# Substitutions in a nanobody against an anti-sigma factor antagonist

The target, an anti-sigma factor antagonist from Amycolatopsis: MNTPFPAVSVPAELTITTTDHEGARVLTPVGDLDAATAHVFAEALTDAVELGRPVVADLSRVEFLGCAGIRALFTAHDRAVSFTVVCDGARSLRRCLDVTGASAMVAVHPTLSRALAAAVAS

The starting nanobody: QVQLAESGGGLVQPGGSLRLSCSASGGDDDIFLMGWYRQAPGKQRELVASIYNPGSGRTNYADSVKGRFTISRDNVEKRVYLEMNNLKPEDTAVYYCNALTDYDQYWGQGTQVTVSS

Backbone model:
């Protein structure tokens, strides 16, 4: 079922902050990663991956992760020199990564510091 | 809506081989990940193997099956295979085909694999 109120007020339910930490590019999406917004995330990941440096996707500010968002993670994993993901184990989002098999294929860490350490250790 | 149909299960002796097949039909959405899960009596469903459809076709395997099982795909027919060699009694389980699209996750009905002497 559609939820009309949020869709009316927001043209894109996603913003992405990009920062550099210790030689890695960190993307921090804020909002929903779903079929309507995942292309924004996928494009940002593509740009980051093309730099040839480690990439971290920090999902700490993601409210919803749908299958389209998971596709973006797999695409980045397949193309990046090094790719890690931040998702705290207590979040319901982590169960979504586990149930879909994403956490078996993509390196998921509970904190940004751990994800950065893993990404740059290559 | 995607529908998955498994085949190829059965009874086999330890050290034997089986080939599972799963066909995907229905739905308009691109499947980007297909795989096999299994569930033994009294245990949680676990990932066995998966294959990422676009690009290089990157695969992933559970440690317990590495070197013995091989996942492969036929994208023209939307079909995935699991070649299972050197089967052991602990491989006994219901094996489920799984597929992801941008919108949802789909499961087959399962096929029984029994490894018994």

Every structure and outcome here comes from prediction, and none from experiment. Residues are numbered sequentially along each chain, not by an antibody scheme.

The site is mostly helical. One stretch of the target presents Cys67, Ala68, Ile70 and Phe74 alongside the more polar Arg71, Thr75, His77 and Asp78. Another supplies Val99, Thr100, Gly101, Ala104 and Met105, and a separate loop adds Ala35. The binder meets this surface with its three CDR loops and two framework residues, Tyr37 and Asn60.

Headings name substitutions in the binder. Each mutant is compared with its parent, the best design so far.

## Aspartate 30 to glutamate, phenylalanine 32 to aspartate

In CDR1, the Asp30 backbone hydrogen-bonds to target Arg71, while Phe32 lies against target Cys67, Ile70, Arg71 and Phe74. The mutant comes out far behind in the prediction. It has no reliable pose, plausibly because a carboxylate is costly to bury in a largely nonpolar patch.

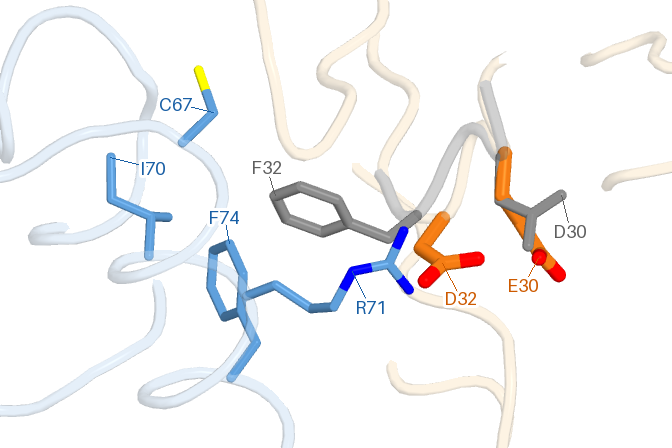
Asp32 and Glu30 overlaid on the parent's pose near target Arg71 and Phe74, with old side chains gray, new ones orange and target residues blue. Here and below, any dashes link polar atoms that lie close in one sampled model; the text follows the consensus of the predictions, so the two can differ.

## Serine 50 to arginine, tyrosine 103 to glutamate

Ser50 in CDR2 grazes target Met105, and Tyr103 in CDR3 rests on target Ala35. Predicted affinity is much lower, and the binder's placement is uncertain. Both substitutions bring charge toward nonpolar side chains, so either could be responsible.

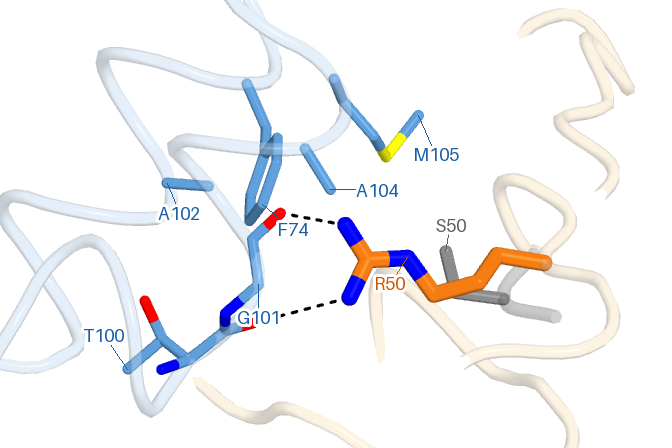
Serine 50 to arginine, with target Phe74, Gly101 and Met105.

## Serine 50 to tyrosine, glutamine 105 to tryptophan

Both original residues make only light contact: Ser50 with target Met105, and CDR3's Gln105 with target Cys67, Val99 and Thr100. This mutant is inferior by the score. Tyr50 packs against target Gly101 and Met105 and hydrogen-bonds to their backbones, while Trp105 covers target Val99 and Thr100. Binder Asn60 loses its packing on target Met105, but the contacts do not clearly explain the decline.

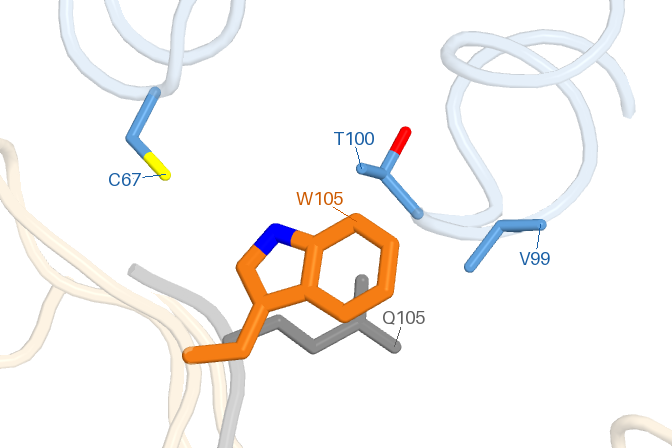
Glutamine 105 to tryptophan, with target Cys67, Val99 and Thr100.

## Leucine 33 to asparagine, aspartate 104 to alanine

Leu33 in CDR1 sits against target Phe74 and Met105, and Asp104 in CDR3 brushes target Cys67. The modelled interaction gets stronger, and this mutant becomes the parent.

Asn33 keeps only the Phe74 contact, and the new alanine remains peripheral. Elsewhere, binder Ser56 gains a backbone hydrogen bond to target Asp78, binder Arg58 packs on that aspartate, and binder Gln105 packs on target Val99. The loops may settle more favorably, though neither substitution can be credited alone.

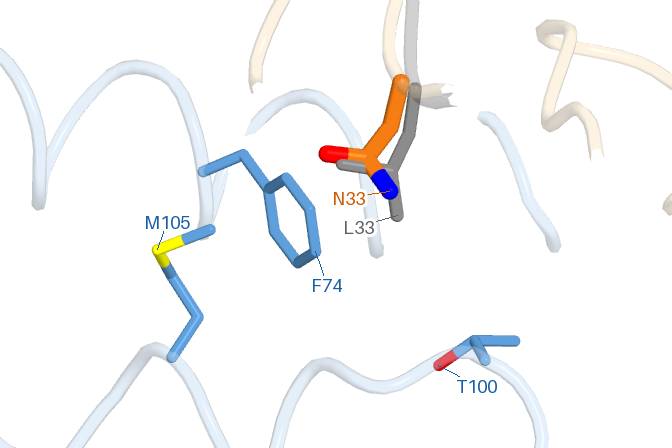
Leucine 33 to asparagine, with target Phe74, Thr100 and Met105.

## Serine 50 to threonine, threonine 101 to isoleucine

Ser50 only just reaches target Met105, as CDR3's Thr101 does target Cys67. The prediction puts the mutant far behind, without a dependable pose. Such faint original contacts offer no explanation for so large a loss.

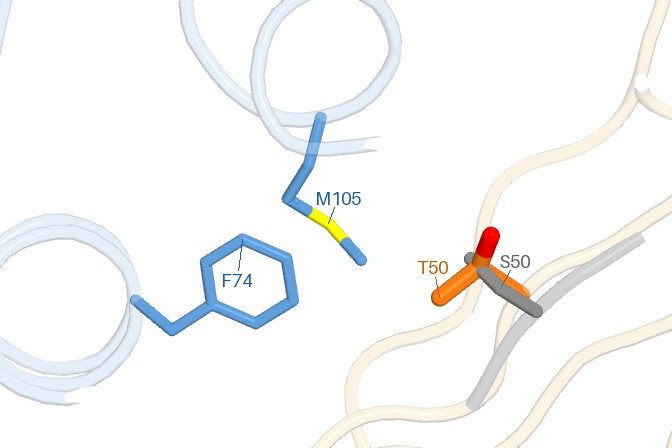
Serine 50 to threonine, overlaid on the parent's pose near target Phe74 and Met105.

## Asparagine 33 to isoleucine, threonine 101 to phenylalanine

Asn33 leans on target Phe74, while Thr101 skims target Cys67. Predicted affinity falls sharply, and no convincing complex emerges. Both replacements are more hydrophobic, but branching at 33 or a ring at 101 may disturb the loops.

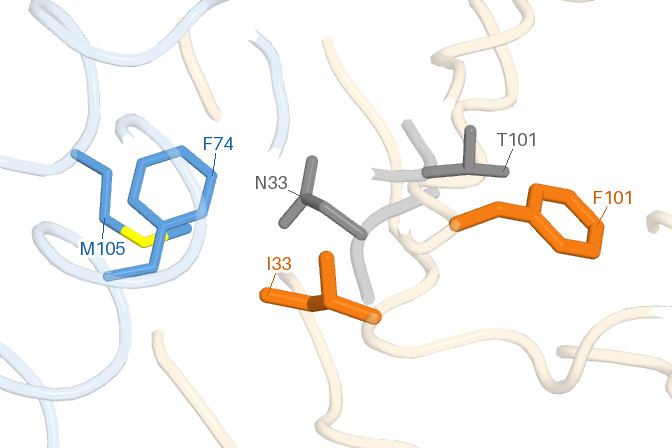
The new Ile33 and Phe101, with target Phe74 and Met105.

## Phenylalanine 32 to leucine, tyrosine 103 to phenylalanine

In this parent, Phe32 contacts target Ile70, Arg71 and Phe74, and Tyr103 contacts target Ala35. By the score, the mutant is greatly inferior, and its pose is unresolved. Leucine may be a poor substitute for a flat aromatic face, although the lost hydroxyl at 103 could also matter.

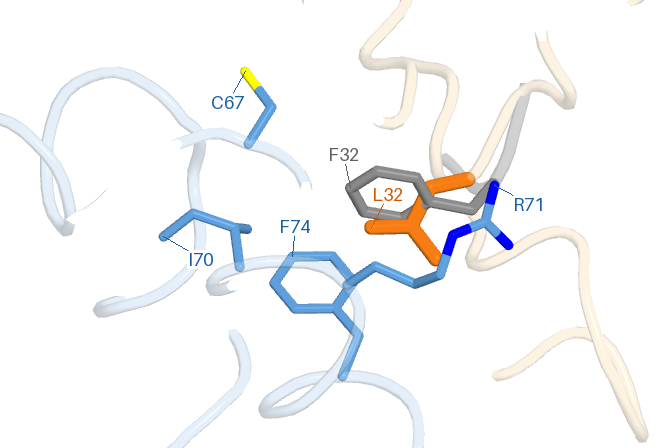
Phenylalanine 32 to leucine, overlaid on the parent's pose near target Ile70, Arg71 and Phe74.

## Phenylalanine 32 to leucine, proline 54 to isoleucine

Phe32 occupies the same patch, and Pro54 in CDR2 lightly touches target Asp78. The modelled interaction becomes much weaker, with no trustworthy placement. A second loss with Leu32 casts suspicion on it, but removing proline may also loosen CDR2.

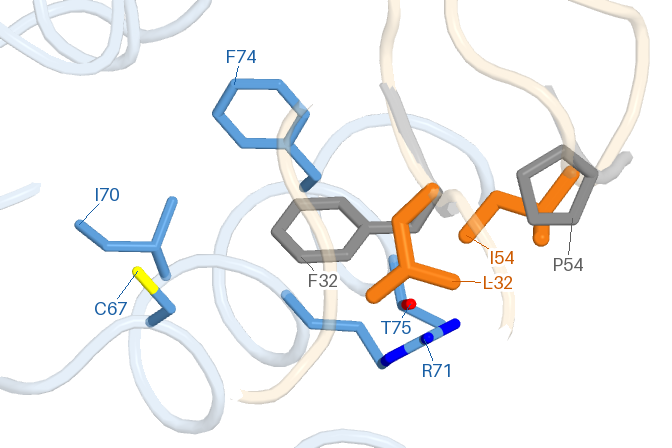
Leu32 and Ile54 overlaid on the parent's pose near target Ile70, Arg71, Phe74 and Thr75.

## Asparagine 33 to histidine, tyrosine 52 to histidine

Both original residues touch target Phe74. Tyr52, in CDR2, also packs against target Asp78 and hydrogen-bonds to target Thr75. The mutant comes out behind in the prediction. Both histidines retain Phe74, but His52 trades Thr75 and Asp78 for target Met105, and three hydrogen bonds disappear elsewhere. The smaller ring may span this helix less well.

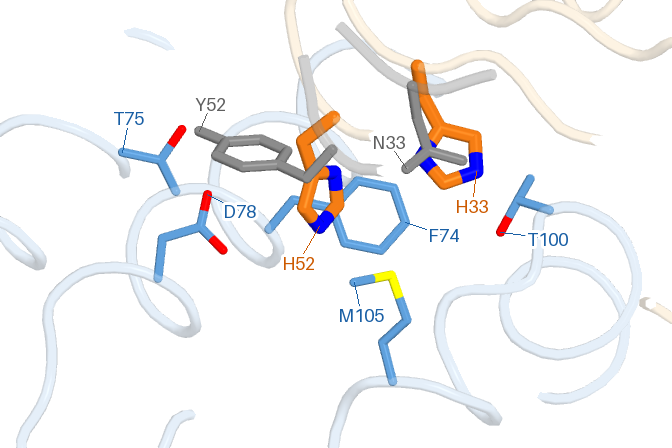
The new His52 and His33, with target Phe74, Thr75, Asp78 and Met105.

## Asparagine 33 to arginine, arginine 58 to tyrosine

Asn33 meets target Phe74, while Arg58 in CDR2 lies along target His77 and Asp78, forming a salt bridge with the latter. Predicted affinity is far lower, and the pose is unreliable. A long cation at 33 or a rigid ring at 58 may fit poorly.

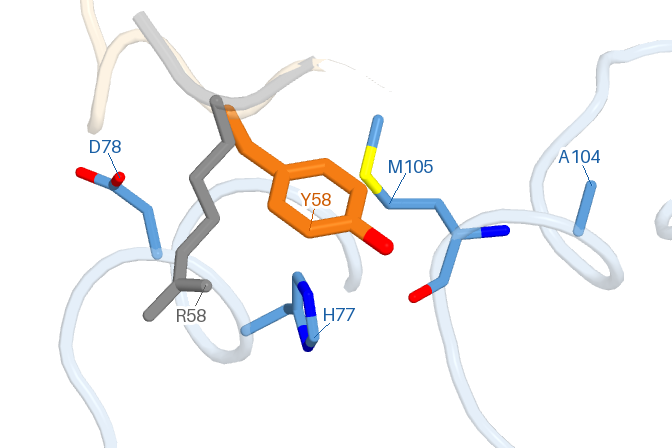
Arginine 58 to tyrosine, overlaid on the parent's pose near target His77 and Asp78.

## Tyrosine 52 to glutamine, glycine 57 to proline

Tyr52 spans target Phe74, Thr75 and Asp78, and Gly57 in the same loop grazes Asp78. The modelled interaction weakens. Gln52 keeps only Phe74, Pro57 makes no steady contact, and binder Ser56 and Asn60 lose their hydrogen bonds to the target. Proline's restricted backbone may reshape the loop, compounding the loss of the aromatic ring.

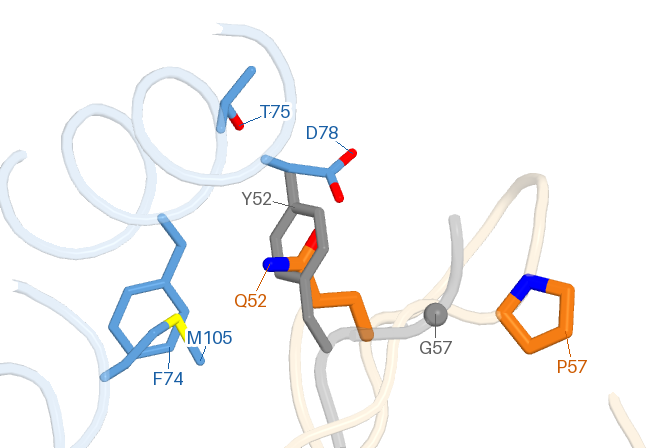
The new Gln52 and Pro57, with target Phe74, Thr75 and Asp78.

## Tyrosine 52 to asparagine, aspartate 102 to glutamate

Tyr52 holds the same three residues. Asp102 in CDR3 packs against target Ala68 and Arg71, with a backbone-to-backbone hydrogen bond to the first and a salt bridge to the second. The score rates this mutant far inferior. Glu102 preserves all those contacts, whereas Asn52 scarcely reaches the target, making position 52 the likelier cause.

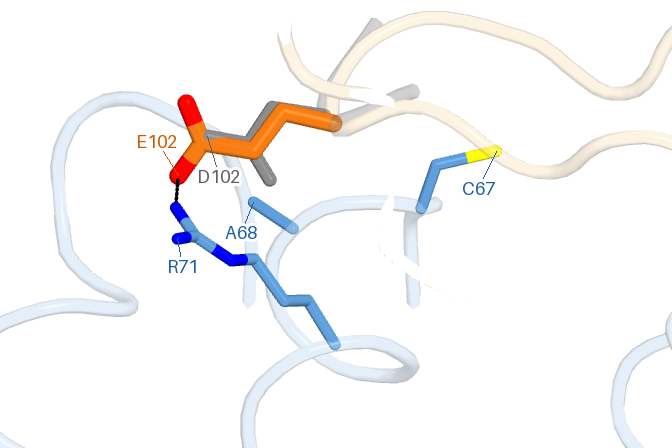
Aspartate 102 to glutamate, with target Cys67, Ala68 and Arg71.

## Tyrosine 52 to glutamine, tyrosine 103 to lysine

Tyr52 covers target Phe74, Thr75 and Asp78, and Tyr103 covers target Ala35. Predicted affinity is lower. Gln52 again retains only Phe74, and Lys103 leaves Ala35 for a glancing contact with target Cys67. Reduced packing at both positions probably contributes.

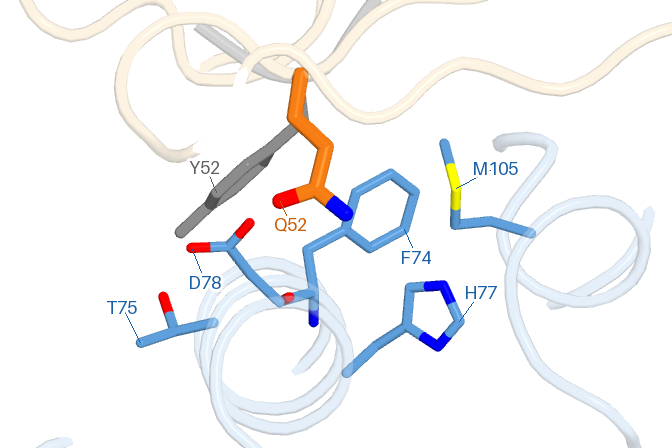
Tyrosine 52 to glutamine, with target Phe74, Thr75 and Asp78.

## Phenylalanine 32 to threonine, glutamine 105 to phenylalanine

Phe32 rests on target Ile70, Arg71 and Phe74. Gln105 packs against target Val99 and Thr100 and hydrogen-bonds to the Val99 backbone. This mutant trails far behind in the prediction and cannot be placed with confidence. Threonine probably covers too little of the Phe32 patch, and the phenylalanine side chain at 105 cannot replace glutamine's hydrogen bond.

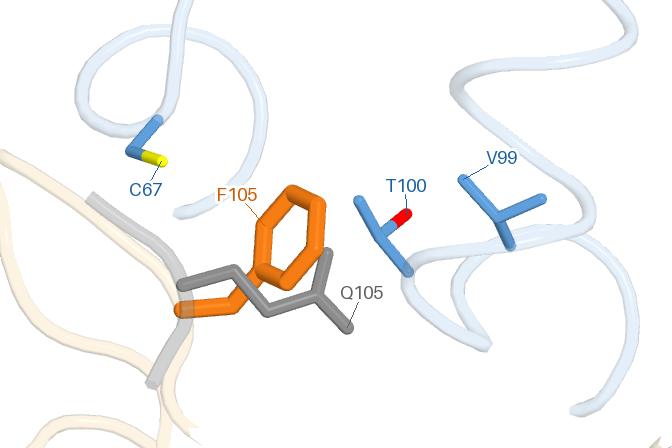
Glutamine 105 to phenylalanine, with target Cys67, Val99 and Thr100.

## Phenylalanine 32 to leucine, tyrosine 52 to serine, glycine 55 to asparagine

Phe32 and Tyr52 both press on target Phe74, and Gly55 in CDR2 brushes target Asp78. The modelled interaction is much weaker, with no settled pose. Removing two aromatic partners of Phe74 at once is a likely reason.

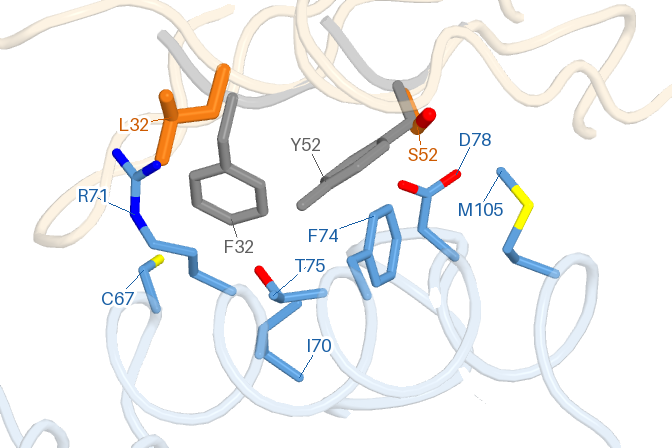
Leu32 and Ser52 overlaid on the parent's pose near target Arg71, Phe74 and Asp78.

## Tyrosine 52 to phenylalanine, asparagine 53 to leucine

Tyr52 hydrogen-bonds to target Thr75 and packs against target Phe74 and Asp78, while its neighbor Asn53 has no lasting target contact. The mutant comes out ahead in the prediction, and both substitutions carry forward.

Phe52 packs against all three residues, and Leu53 still makes no steady contact. Hydrogen bonds from binder Asp30 and Gln105 are lost. The ring at 52 seems to matter more than the hydroxyl, although Leu53 could help indirectly.

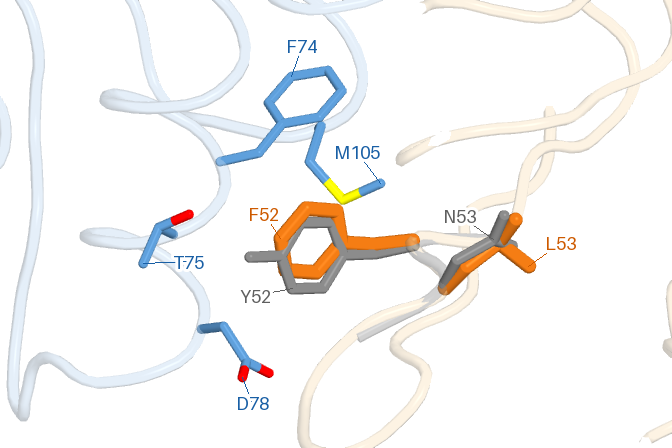
The new Phe52 and Leu53, with target Phe74, Thr75 and Asp78.

## Serine 50 to leucine, threonine 101 to phenylalanine

Ser50 and Thr101 remain at the fringe of target Met105 and Cys67, respectively. Predicted affinity drops steeply, leaving no credible pose. These small residues may support the binder's own shape, something their target contacts would not reveal.

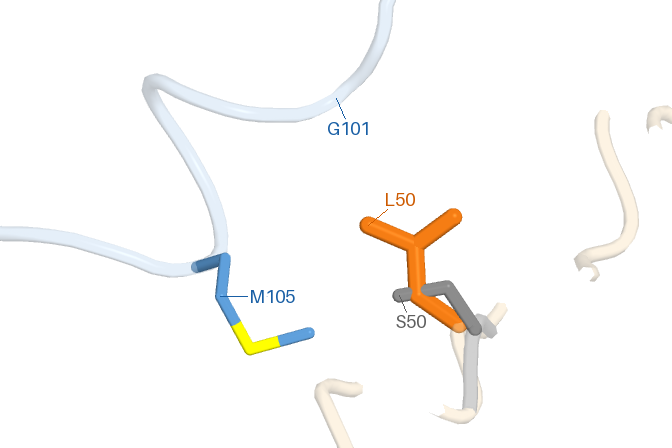
Serine 50 to leucine, overlaid on the parent's pose near target Gly101 and Met105.

## Phenylalanine 32 to methionine, serine 56 to aspartate, arginine 58 to lysine

Phe32 contacts target Ile70, Arg71 and Phe74. Ser56 hydrogen-bonds to target Asp78, and Arg58 pairs with that charge while touching target His77. The mutant is far inferior by the score, and its placement is doubtful. Asp56 may repel Asp78, and flexible methionine may not replace the ring at 32.

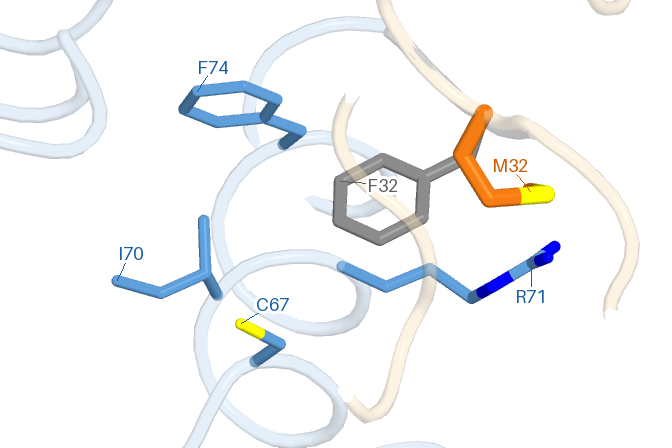
Phenylalanine 32 to methionine, overlaid on the parent's pose near target Ile70, Arg71 and Phe74.

## Arginine 58 to isoleucine, leucine 100 to methionine, glutamine 105 to methionine

Arg58 packs against target His77 and Asp78 and supplies a salt bridge. In CDR3, Leu100 touches target Thr100, while Gln105 now only skims target Cys67, Val99 and Thr100. Predicted affinity is higher, and all three substitutions are kept.

Ile58 gives up the salt bridge but retains the packing and adds target Met105. Binder Met100 reaches target Cys67 and Ile70 as well as Thr100, which binder Met105 also contacts. Binder Tyr37 loses its hydrogen bond to target Gly101. Broader nonpolar packing plausibly outweighs the polar losses, though each substitution's share is unknown.

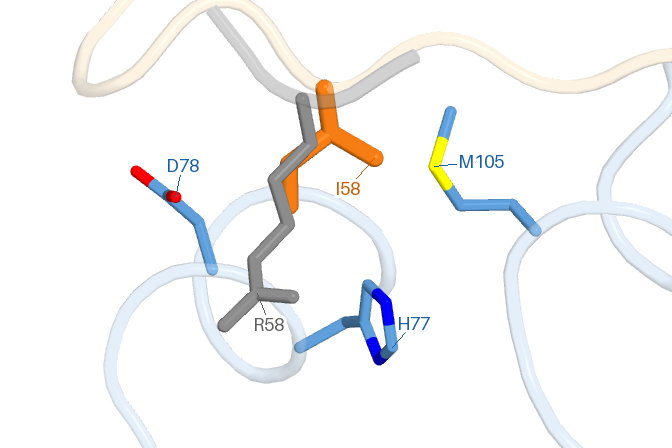
Arginine 58 to isoleucine, with target His77, Asp78 and Met105.

## The resulting design

This last mutant is the best overall, far ahead of the start in the prediction and with a confidently modelled interface. It differs from the start by carrying Asn33, Phe52, Leu53, Ile58, Met100, Ala104 and Met105.

Its sequence: QVQLAESGGGLVQPGGSLRLSCSASGGDDDIFNMGWYRQAPGKQRELVASIFLPGSGITNYADSVKGRFTISRDNVEKRVYLEMNNLKPEDTAVYYCNAMTDYAMYWGQGTQVTVSS

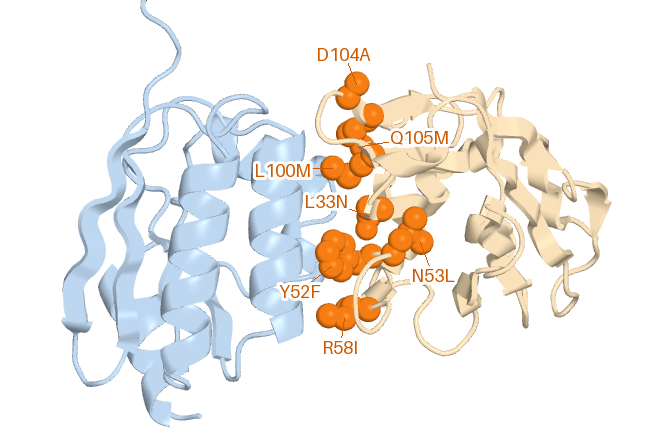
The whole final complex, with the target pale blue, the binder pale orange and the substituted side chains as orange spheres.

## What this target wants from a binder

The predictions favor six-membered aromatic rings at binder positions 32 and 52, both against target Phe74. Phenylalanine serves at each, with a compact asparagine alongside at 33. They also favor a set of nonpolar side chains around this core: isoleucine at 58, reaching target His77 and Met105, and methionines at 100 and 105 over target Thr100.

The favored design keeps several polar anchors. Binder Asp102 engages target Ala68 and Arg71, binder Ser56 hydrogen-bonds to target Asp78, and binder Tyr37 now bonds to the backbone of target Val99. Binder Asn60 adds packing on target Ala104 and Met105, and binder Tyr103 on target Ala35. The hydroxyl at 52 and the salt bridge from 58 appear dispensable.

The predictions disfavor losing the ring at 32, placing smaller polar residues at 52, enlarging binder Ser50 or Thr101, and introducing an acid at 56, proline at 57 or a charge at 103. Because every mutant combines substitutions, these preferences are inferences, firmest where the same pattern recurs with different partners.